# A nanobody against an S4 domain-containing protein

The target is an RNA-binding S4 domain-containing protein from Alphaproteobacteria, possibly a single domain of it. The site spans several strands and their neighbouring loops, and the binder is a 121-residue nanobody.

Target sequence: MRSRLDKWLWCARFYRTRVLAQAACERGAIRVNGSRTVKPHFLIGAGDVLTFAQGQTVRVVRVKALAERRGAAPDARTLYDDLSADPSPTEPRREPE

Starting nanobody: QVQLVESGGGVVQPGRSLRLSCAASGFTSSKSEDGWYRQAPGKQRELVASIPSSSGRTNYADSVKGRFTISRDNSKNTMYLQMNSLKPEDTAVYYCAKLVVIGPNELYDYWGQGTQVTVSS

Modelled complex:
Amino acid sequence: MRSRLDKWLWCARFYRTRVLAQAACERGAIRVNGSRTVKPHFLIGAGDVLTFAQGQTVRVVRVKALAERRGAAPDARTLYDDLSADPSPTEPRREPE
Amino acid sequence: QVQLVESGGGVVQPGRSLRLSCAASGFTSSKSEDGWYRQAPGKQRELVASIPSSSGRTNYADSVKGRFTISRDNSKNTMYLQMNSLKPEDTAVYYCAKLVVIGPNELYDYWGQGTQVTVSS
């Protein structure tokens, strides 16, 4: 049970359009389990870890579920665990300003 | 010259421990996601543990949570993977890597040569 990398990235709302997701894949912007690919049709599934730069920061996400269509933002967040988010699941590190 | 040098692999019995080291040199202060990856024969490479260069937040594959610990000693530019309670399914070549931001929306990956870890009776 796997999905295309570009479709998944778009469904998860990491890219505003399918075309932008495809272009990102083609330029090798996404690492899948550390490995570079340039294929928008590269197949990913649950448990795979995607790493990519977003601006000047690194995003690290684990694929949790696949999607057939792009839903709203809350639905998109159910598709992955954000491994780059602070705090970690067990340590609330954020301080109110 | 950018370089990652791994050490600490070997053959051990189940239940034992190993500590992998990854000494880094030649890197700038750019942001990165540093980590350990592994690849067993016939399988795809998988992330084992990672730590960003900018914080101490760590991530682990579900299969190693509670048993493996990634850490970093900035004074030695060295990243470690402490592997406890080793199981035969942990047998793989382990690679350290730094996925470095080199521009807006652009990464470059640096890899060590890999070190073999074999867990068998």

All structures and outcomes here are computed predictions, untested by experiment. Residues are numbered sequentially along each chain rather than by an antibody scheme. Every edit is made in the binder, starting from the parent sequence, meaning the best design so far.

## CDR3 and the end of CDR2

What does Leu99→Thr/Gly103→Ser/Leu107→Val do to binding?

It greatly weakens predicted binding. In the parent, binder Leu99 and Leu107 both rest against target Arg31 and Thr51, and Leu107 also reaches target Phe52 and Ala53. Binder Gly103 only grazes target Gly55 and Gln56. Shortening both leucines may leave this patch poorly covered, but the variant cannot be placed reliably, and no single edit can be blamed.

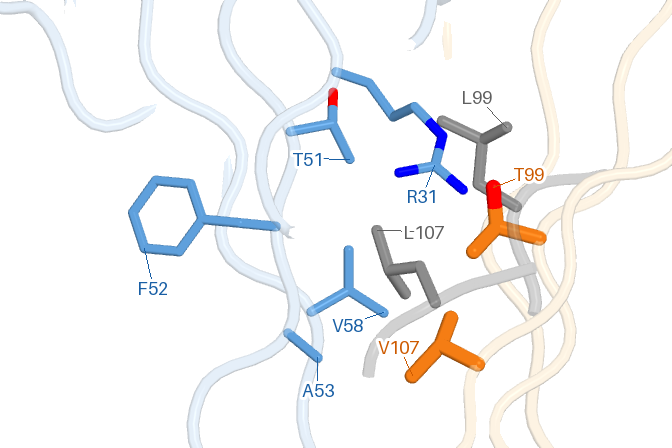
Leu107→Val and Leu99→Thr are overlaid on the parent's pose, with old side chains gray, new ones orange, and target Arg31, Thr51, Phe52 and Ala53 blue. Each close-up shows one of several predicted models, with close polar atoms joined by dashes; the text goes by what most predictions agree on, which may be fewer bonds.

Is Asn59→Tyr/Asn105→Leu tolerated without loss of affinity?

No, predicted affinity drops steeply. The parent's Asn59 and Asn105 hydrogen-bond to the target backbone at Leu83 and Gly55, respectively. Leucine has no polar side-chain group and tyrosine is much larger than asparagine, so either could disrupt that bonding. With no dependable model of the new complex, this remains an inference.

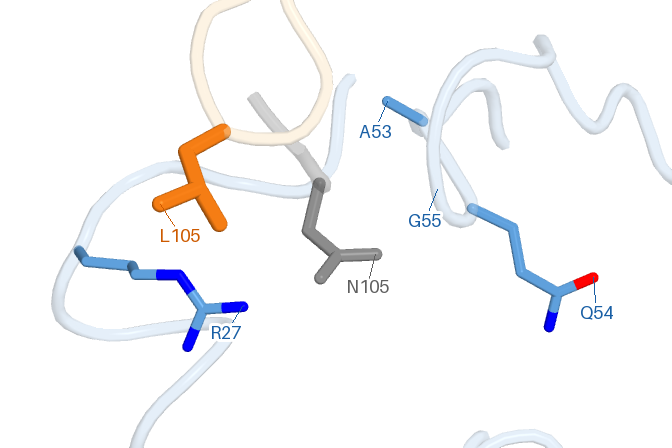
Asn105→Leu is overlaid on the parent's pose near target Arg27, Gln54 and Gly55.

How does predicted affinity change with Ser32→Tyr/Asn59→Pro/Leu107→Tyr?

It falls sharply. Binder Ser32 only brushes target Val58 in the parent, while the other two positions have firm contacts. Proline cannot donate a hydrogen bond to target Leu83, and tyrosine may be too bulky for binder Leu107's place beside target Thr51. The variant's placement is too uncertain to separate these possibilities.

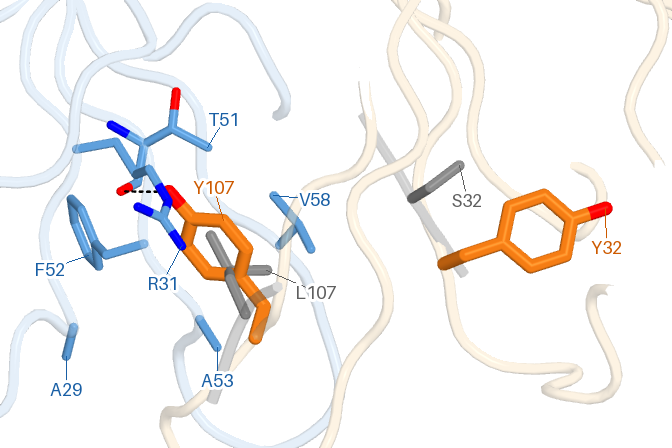
Leu107→Tyr and Ser32→Tyr appear with target Arg31, Thr51, Phe52, Ala53 and Val58.

True or false: would Gly103→Asp/Asn105→Asp/Leu107→Ile outperform the parent sequence?

False, it is predicted to bind far less well. No convincing complex emerges. Aspartate lacks the amide that lets binder Asn105 donate a hydrogen bond to the backbone of target Gly55, and isoleucine branches earlier than leucine, which may spoil the fit at binder position 107. The starting nanobody remains the parent.

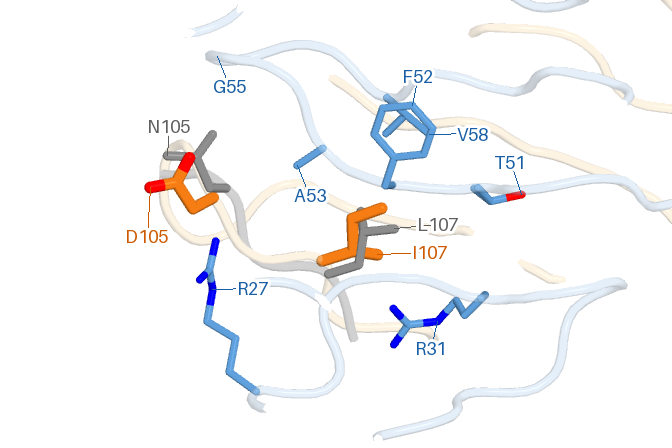
Leu107→Ile and Asn105→Asp are shown with target Arg31, Thr51, Ala53 and Gly55.

## CDR1 and CDR2

If the parent sequence acquires Ser30→Asp/Glu33→Leu/Ser55→Thr, which way does binding move?

Upward, according to the prediction, and all three edits are carried forward. Binder Glu33 lies against target Val58 and Val60, putting a charged residue on a nonpolar surface. Its replacement, leucine, contacts Val60 and plausibly suits that surface better. Binder Thr55 gains a hydrogen bond to the backbone of target Ser84, where serine has no lasting contact. Binder position 30 has no persistent partner before or after. The credit belongs to the edits jointly.

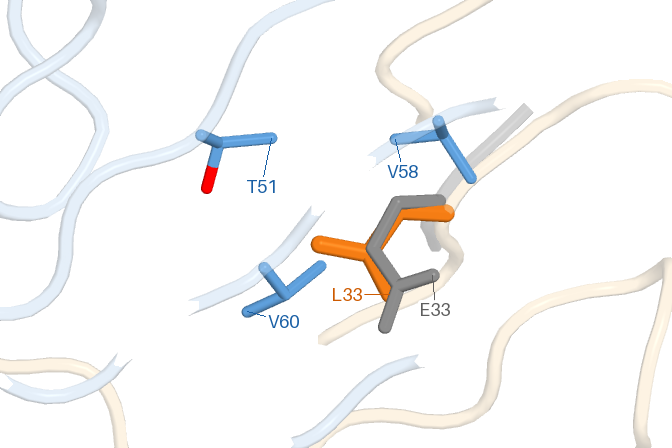
Glu33→Leu is shown beside target Thr51, Val58 and Val60.

## CDR3 along target Arg31 and the Gly55 turn

Is the Gly103→Ala/Asp109→Ser design a stronger binder than the parent sequence?

Yes, it is predicted to be stronger, and both edits join the parent. Binder Ala103 skims target Gly55 and Gln56 just as glycine does, while binder position 109 trades a salt bridge with target Arg31 for a hydrogen bond. These contacts do not readily explain the gain. Alanine may restrain the loop, or serine may cost less to remove from water.

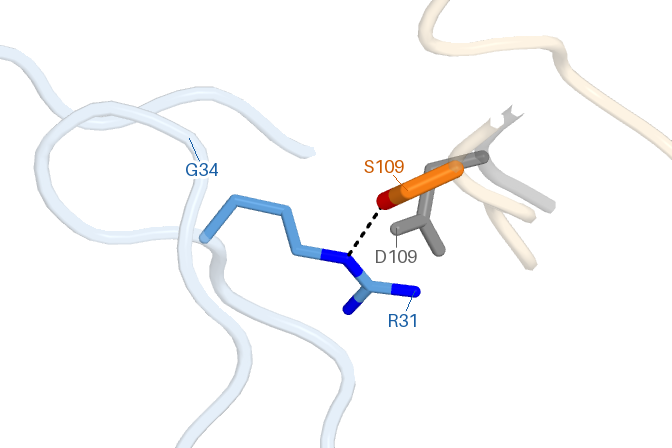
Asp109→Ser appears with target Arg31 and Gly34.

What does Asn59→Met/Leu107→Asp/Tyr108→Asp do to binding?

It severely weakens modelled binding. Binder Leu107 lies against target Arg31 and bonds to it through its own backbone, while binder Tyr108 touches it only lightly. Aspartates might seem natural partners for arginine, yet the design has no trustworthy bound arrangement. Losing leucine's nonpolar packing is one plausible cost, and losing binder Asn59's bond to target Leu83 is another.

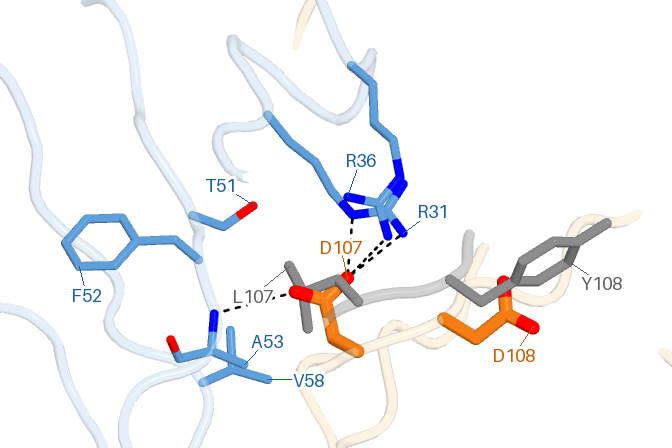
Leu107→Asp and Tyr108→Asp are shown with target Arg31, Arg36, Thr51 and Phe52.

Can the parent sequence take Asn59→Trp/Val101→Tyr/Asn105→Glu without losing affinity?

No, the predicted loss is large. Binder Val101 nestles among target Ala53, Gln56 and Val58, where tyrosine may not fit. The binder also gives up both asparagines that bond to the target backbone. The new contacts cannot be modelled with confidence, so the cause stays unresolved.

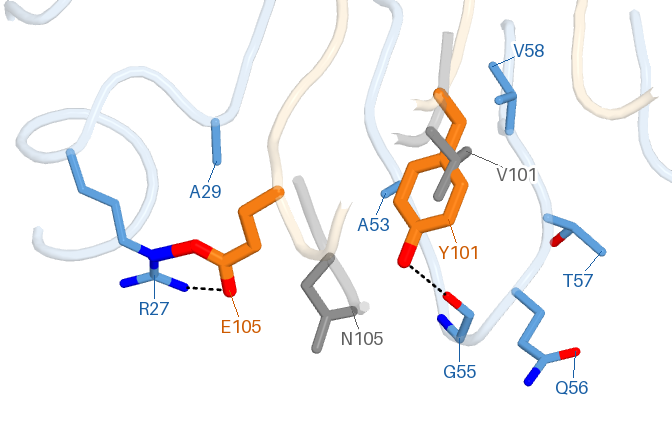
Val101→Tyr and Asn105→Glu appear with target Arg27, Ala53, Gly55, Gln56 and Val58.

What change in predicted affinity results from Asn105→Gln?

Predicted affinity falls. Binder Asn105 holds the backbone of target Gly55 through both its main chain and its side chain. Glutamine loses those bonds and reaches target Arg27 instead, while binder Val101 gains contact with target Thr57. Glutamine carries the same amide one carbon farther out, so this lone edit suggests that reach matters here as well as chemistry.

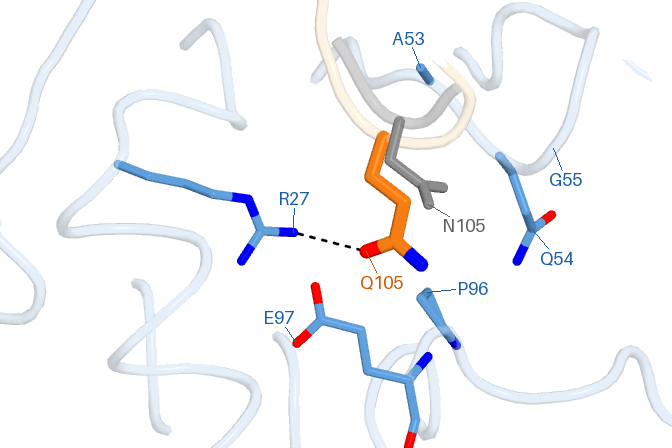
Asn105→Gln is shown with target Arg27, Ala53, Gln54 and Gly55.

True or false: would Val101→Leu/Ser109→Asp beat the parent sequence at binding the target?

False, it is expected to underperform. Binder Leu101 keeps valine's contact with target Gln56 but loses Ala53 and Val58. Binder Asp109 restores the salt bridge to target Arg31. Elsewhere, binder Leu107 picks up target Val58, and binder Arg45 loses its hydrogen bond to target Ser35. Valine may simply fit better, and the salt bridge is not enough to make the pair worthwhile.

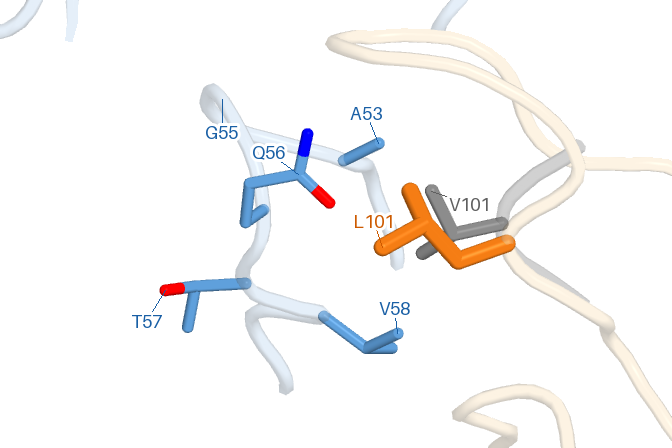
Val101→Leu appears beside target Ala53, Gln56 and Val58.

Suppose the parent sequence acquires Leu99→Phe/Ser109→Phe: which way does binding go?

Steeply downward, in the model. Binder Phe99 keeps target Thr51 but exchanges Arg31 for Val58, and binder Phe109 leans on target Arg31 without serine's hydrogen bond. Binder Leu33 gains target Val58, but binder Arg45, Leu47 and Val101 lose their links to target Ser35, Val49 and Ala53, respectively. Losses extending into the framework suggest that the added bulk disturbs how the whole nanobody sits.

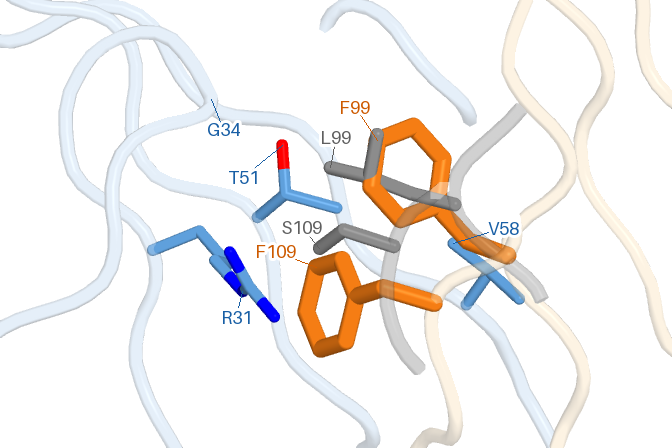
Leu99→Phe and Ser109→Phe are shown with target Arg31, Gly34, Thr51 and Val58.

Does Ala103→Val make a stronger binder than the parent sequence?

No, it is predicted to be weaker. Alanine's faint contact with target Gly55 and Gln56 gives way to no consistent contact, which explains little. A branched side chain may suit the loop's shape less well. The parent stays as it has been since Gly103→Ala/Asp109→Ser.

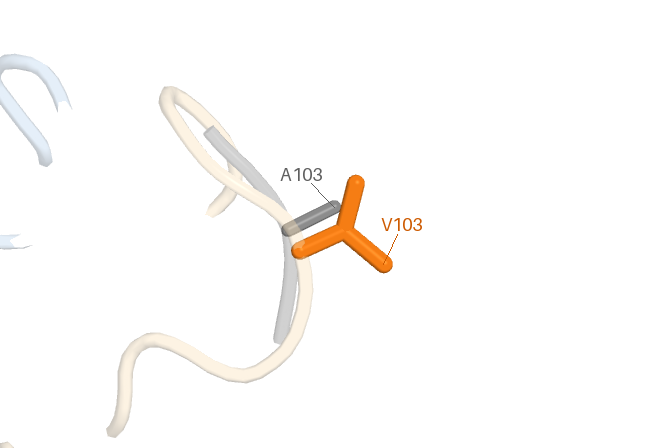
Ala103→Val is shown with no target residue near enough to draw.

## CDR1 and CDR2 at target Val60 and the Leu83 loop

What does Leu33→Phe/Arg57→Lys do to binding?

It weakens predicted binding, so neither edit is kept. Binder Leu33 touches target Thr51 and Val60 in this parent, whereas phenylalanine touches Val58 and Val60. Binder Arg57 hydrogen-bonds to the backbone of target Asp82 and Ala85, but lysine merely rests against target Pro87. Arginine's broad array of hydrogen-bond donors may therefore matter more than its charge, though neither edit is isolated.

The changes also spread. Binder Leu99's packing and Leu107's backbone bond with target Arg31 disappear, as does binder Arg45's bond to target Ser35. Binder Val101 and Leu107 gain target Thr57 and Val58, respectively.

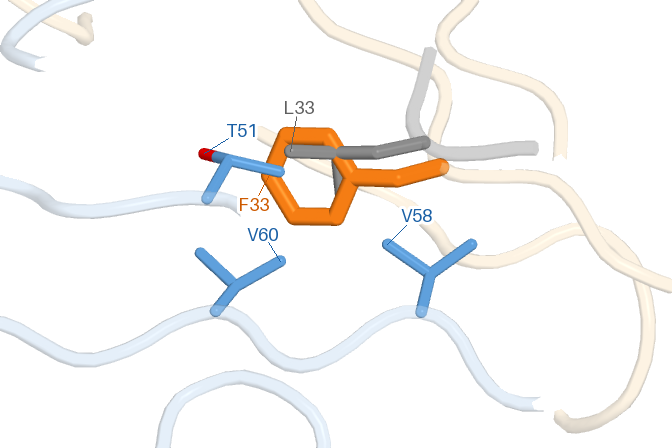
Leu33→Phe appears with target Thr51, Val58 and Val60.

Is Pro52→Val tolerated without loss of affinity?

Yes, predicted affinity even improves, and the edit enters the parent sequence. Both proline and valine sit against target Ser84, but binder Arg57 now also settles against target Leu83. Removing proline's backbone constraint may let CDR2 fit this target loop more closely.

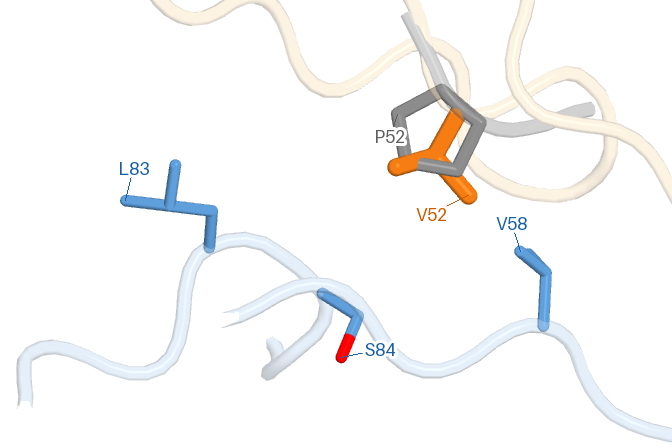
Pro52→Val is shown with target Val58, Leu83 and Ser84.

How does predicted affinity respond to Leu33→Pro?

It plunges, and the edit is dropped. Leucine's contacts with target Thr51 and Val60 vanish, proline finds no stable partner, and the nanobody shifts position. Binder Lys31 loses its hydrogen bond to target Gln56, and binder Tyr37 and Arg57 lose their packing against target Gly34 and Leu83, although binder Leu107 gains target Val58. Proline probably removes a nonpolar anchor and may also distort the backbone.

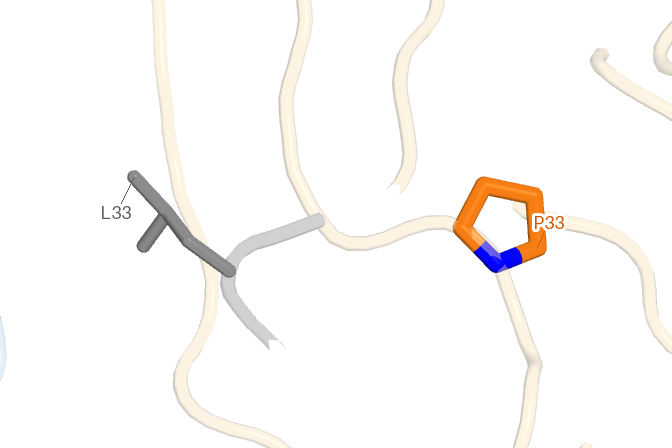
Leu33→Pro is shown with the parent overlaid on the variant's pose and no target residue near enough to draw.

True or false: would Lys31→Ser bind the target better than the parent sequence?

False, its computed binding is weaker, and lysine stays. Serine exchanges lysine's hydrogen bond with target Gln56 for one with the backbone of target Val58. Binder Val52 gains contact with target Val60 and Leu83, and binder Thr55 bonds to that leucine's backbone. However, binder Tyr37 leaves target Asn33, and binder Arg45 and Asn59 lose their bonds to target Ser35 and Leu83. The new contacts apparently do not repay those losses.

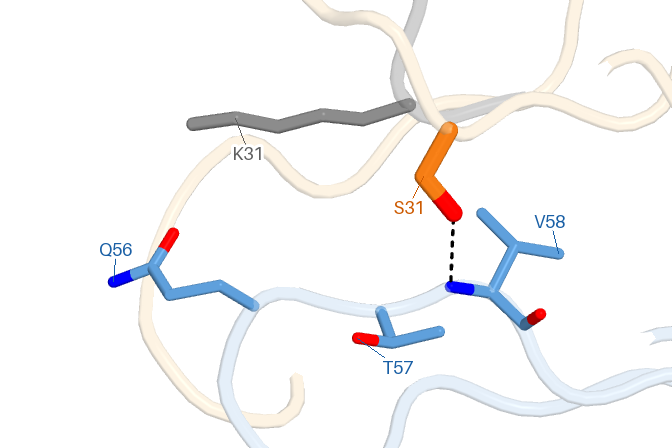
Lys31→Ser appears with target Gln56, Thr57 and Val58.

## The whole interface

The best design carries Ser30→Asp/Glu33→Leu/Pro52→Val/Ser55→Thr/Gly103→Ala/Asp109→Ser. It is predicted to bind far better than the starting nanobody, and its interface is modelled with confidence.

Final sequence: QVQLVESGGGVVQPGRSLRLSCAASGFTSDKSLDGWYRQAPGKQRELVASIVSSTGRTNYADSVKGRFTISRDNSKNTMYLQMNSLKPEDTAVYYCAKLVVIAPNELYSYWGQGTQVTVSS

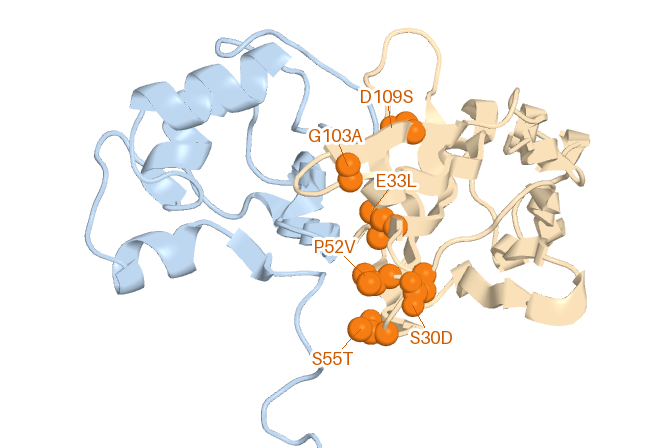
The final complex shows the target in pale blue and the binder in pale orange, with side chains that differ from the start as orange spheres.

The predictions favor medium-sized aliphatic side chains over the target's strands. Binder Leu33 covers target Thr51 and Val60, binder Leu99 and Leu107 cover the patch around target Arg31 and Thr51, and binder Val101 meets target Ala53, Gln56 and Val58.

Around this core, they favor hydrogen-bonding side chains of suitable reach: binder Asn105 for the backbone of target Gly55, binder Arg57 and Asn59 for the backbone around target Leu83, binder Lys31 for target Gln56, and binder Ser109 for target Arg31. In the binder's loops, valine is preferred to proline at 52, and alanine to valine at 103. Framework residues Tyr37, Arg45, Leu47, Tyr60 and Trp111 also contact the target, though no edit tests them.

Single edits argue against proline at binder position 33, serine at 31 and a longer amide at 105. With less certainty, combined edits argue against aromatic bulk or acidic residues in the aliphatic core, shortening its leucines, and replacing binder Arg57 or Asn59.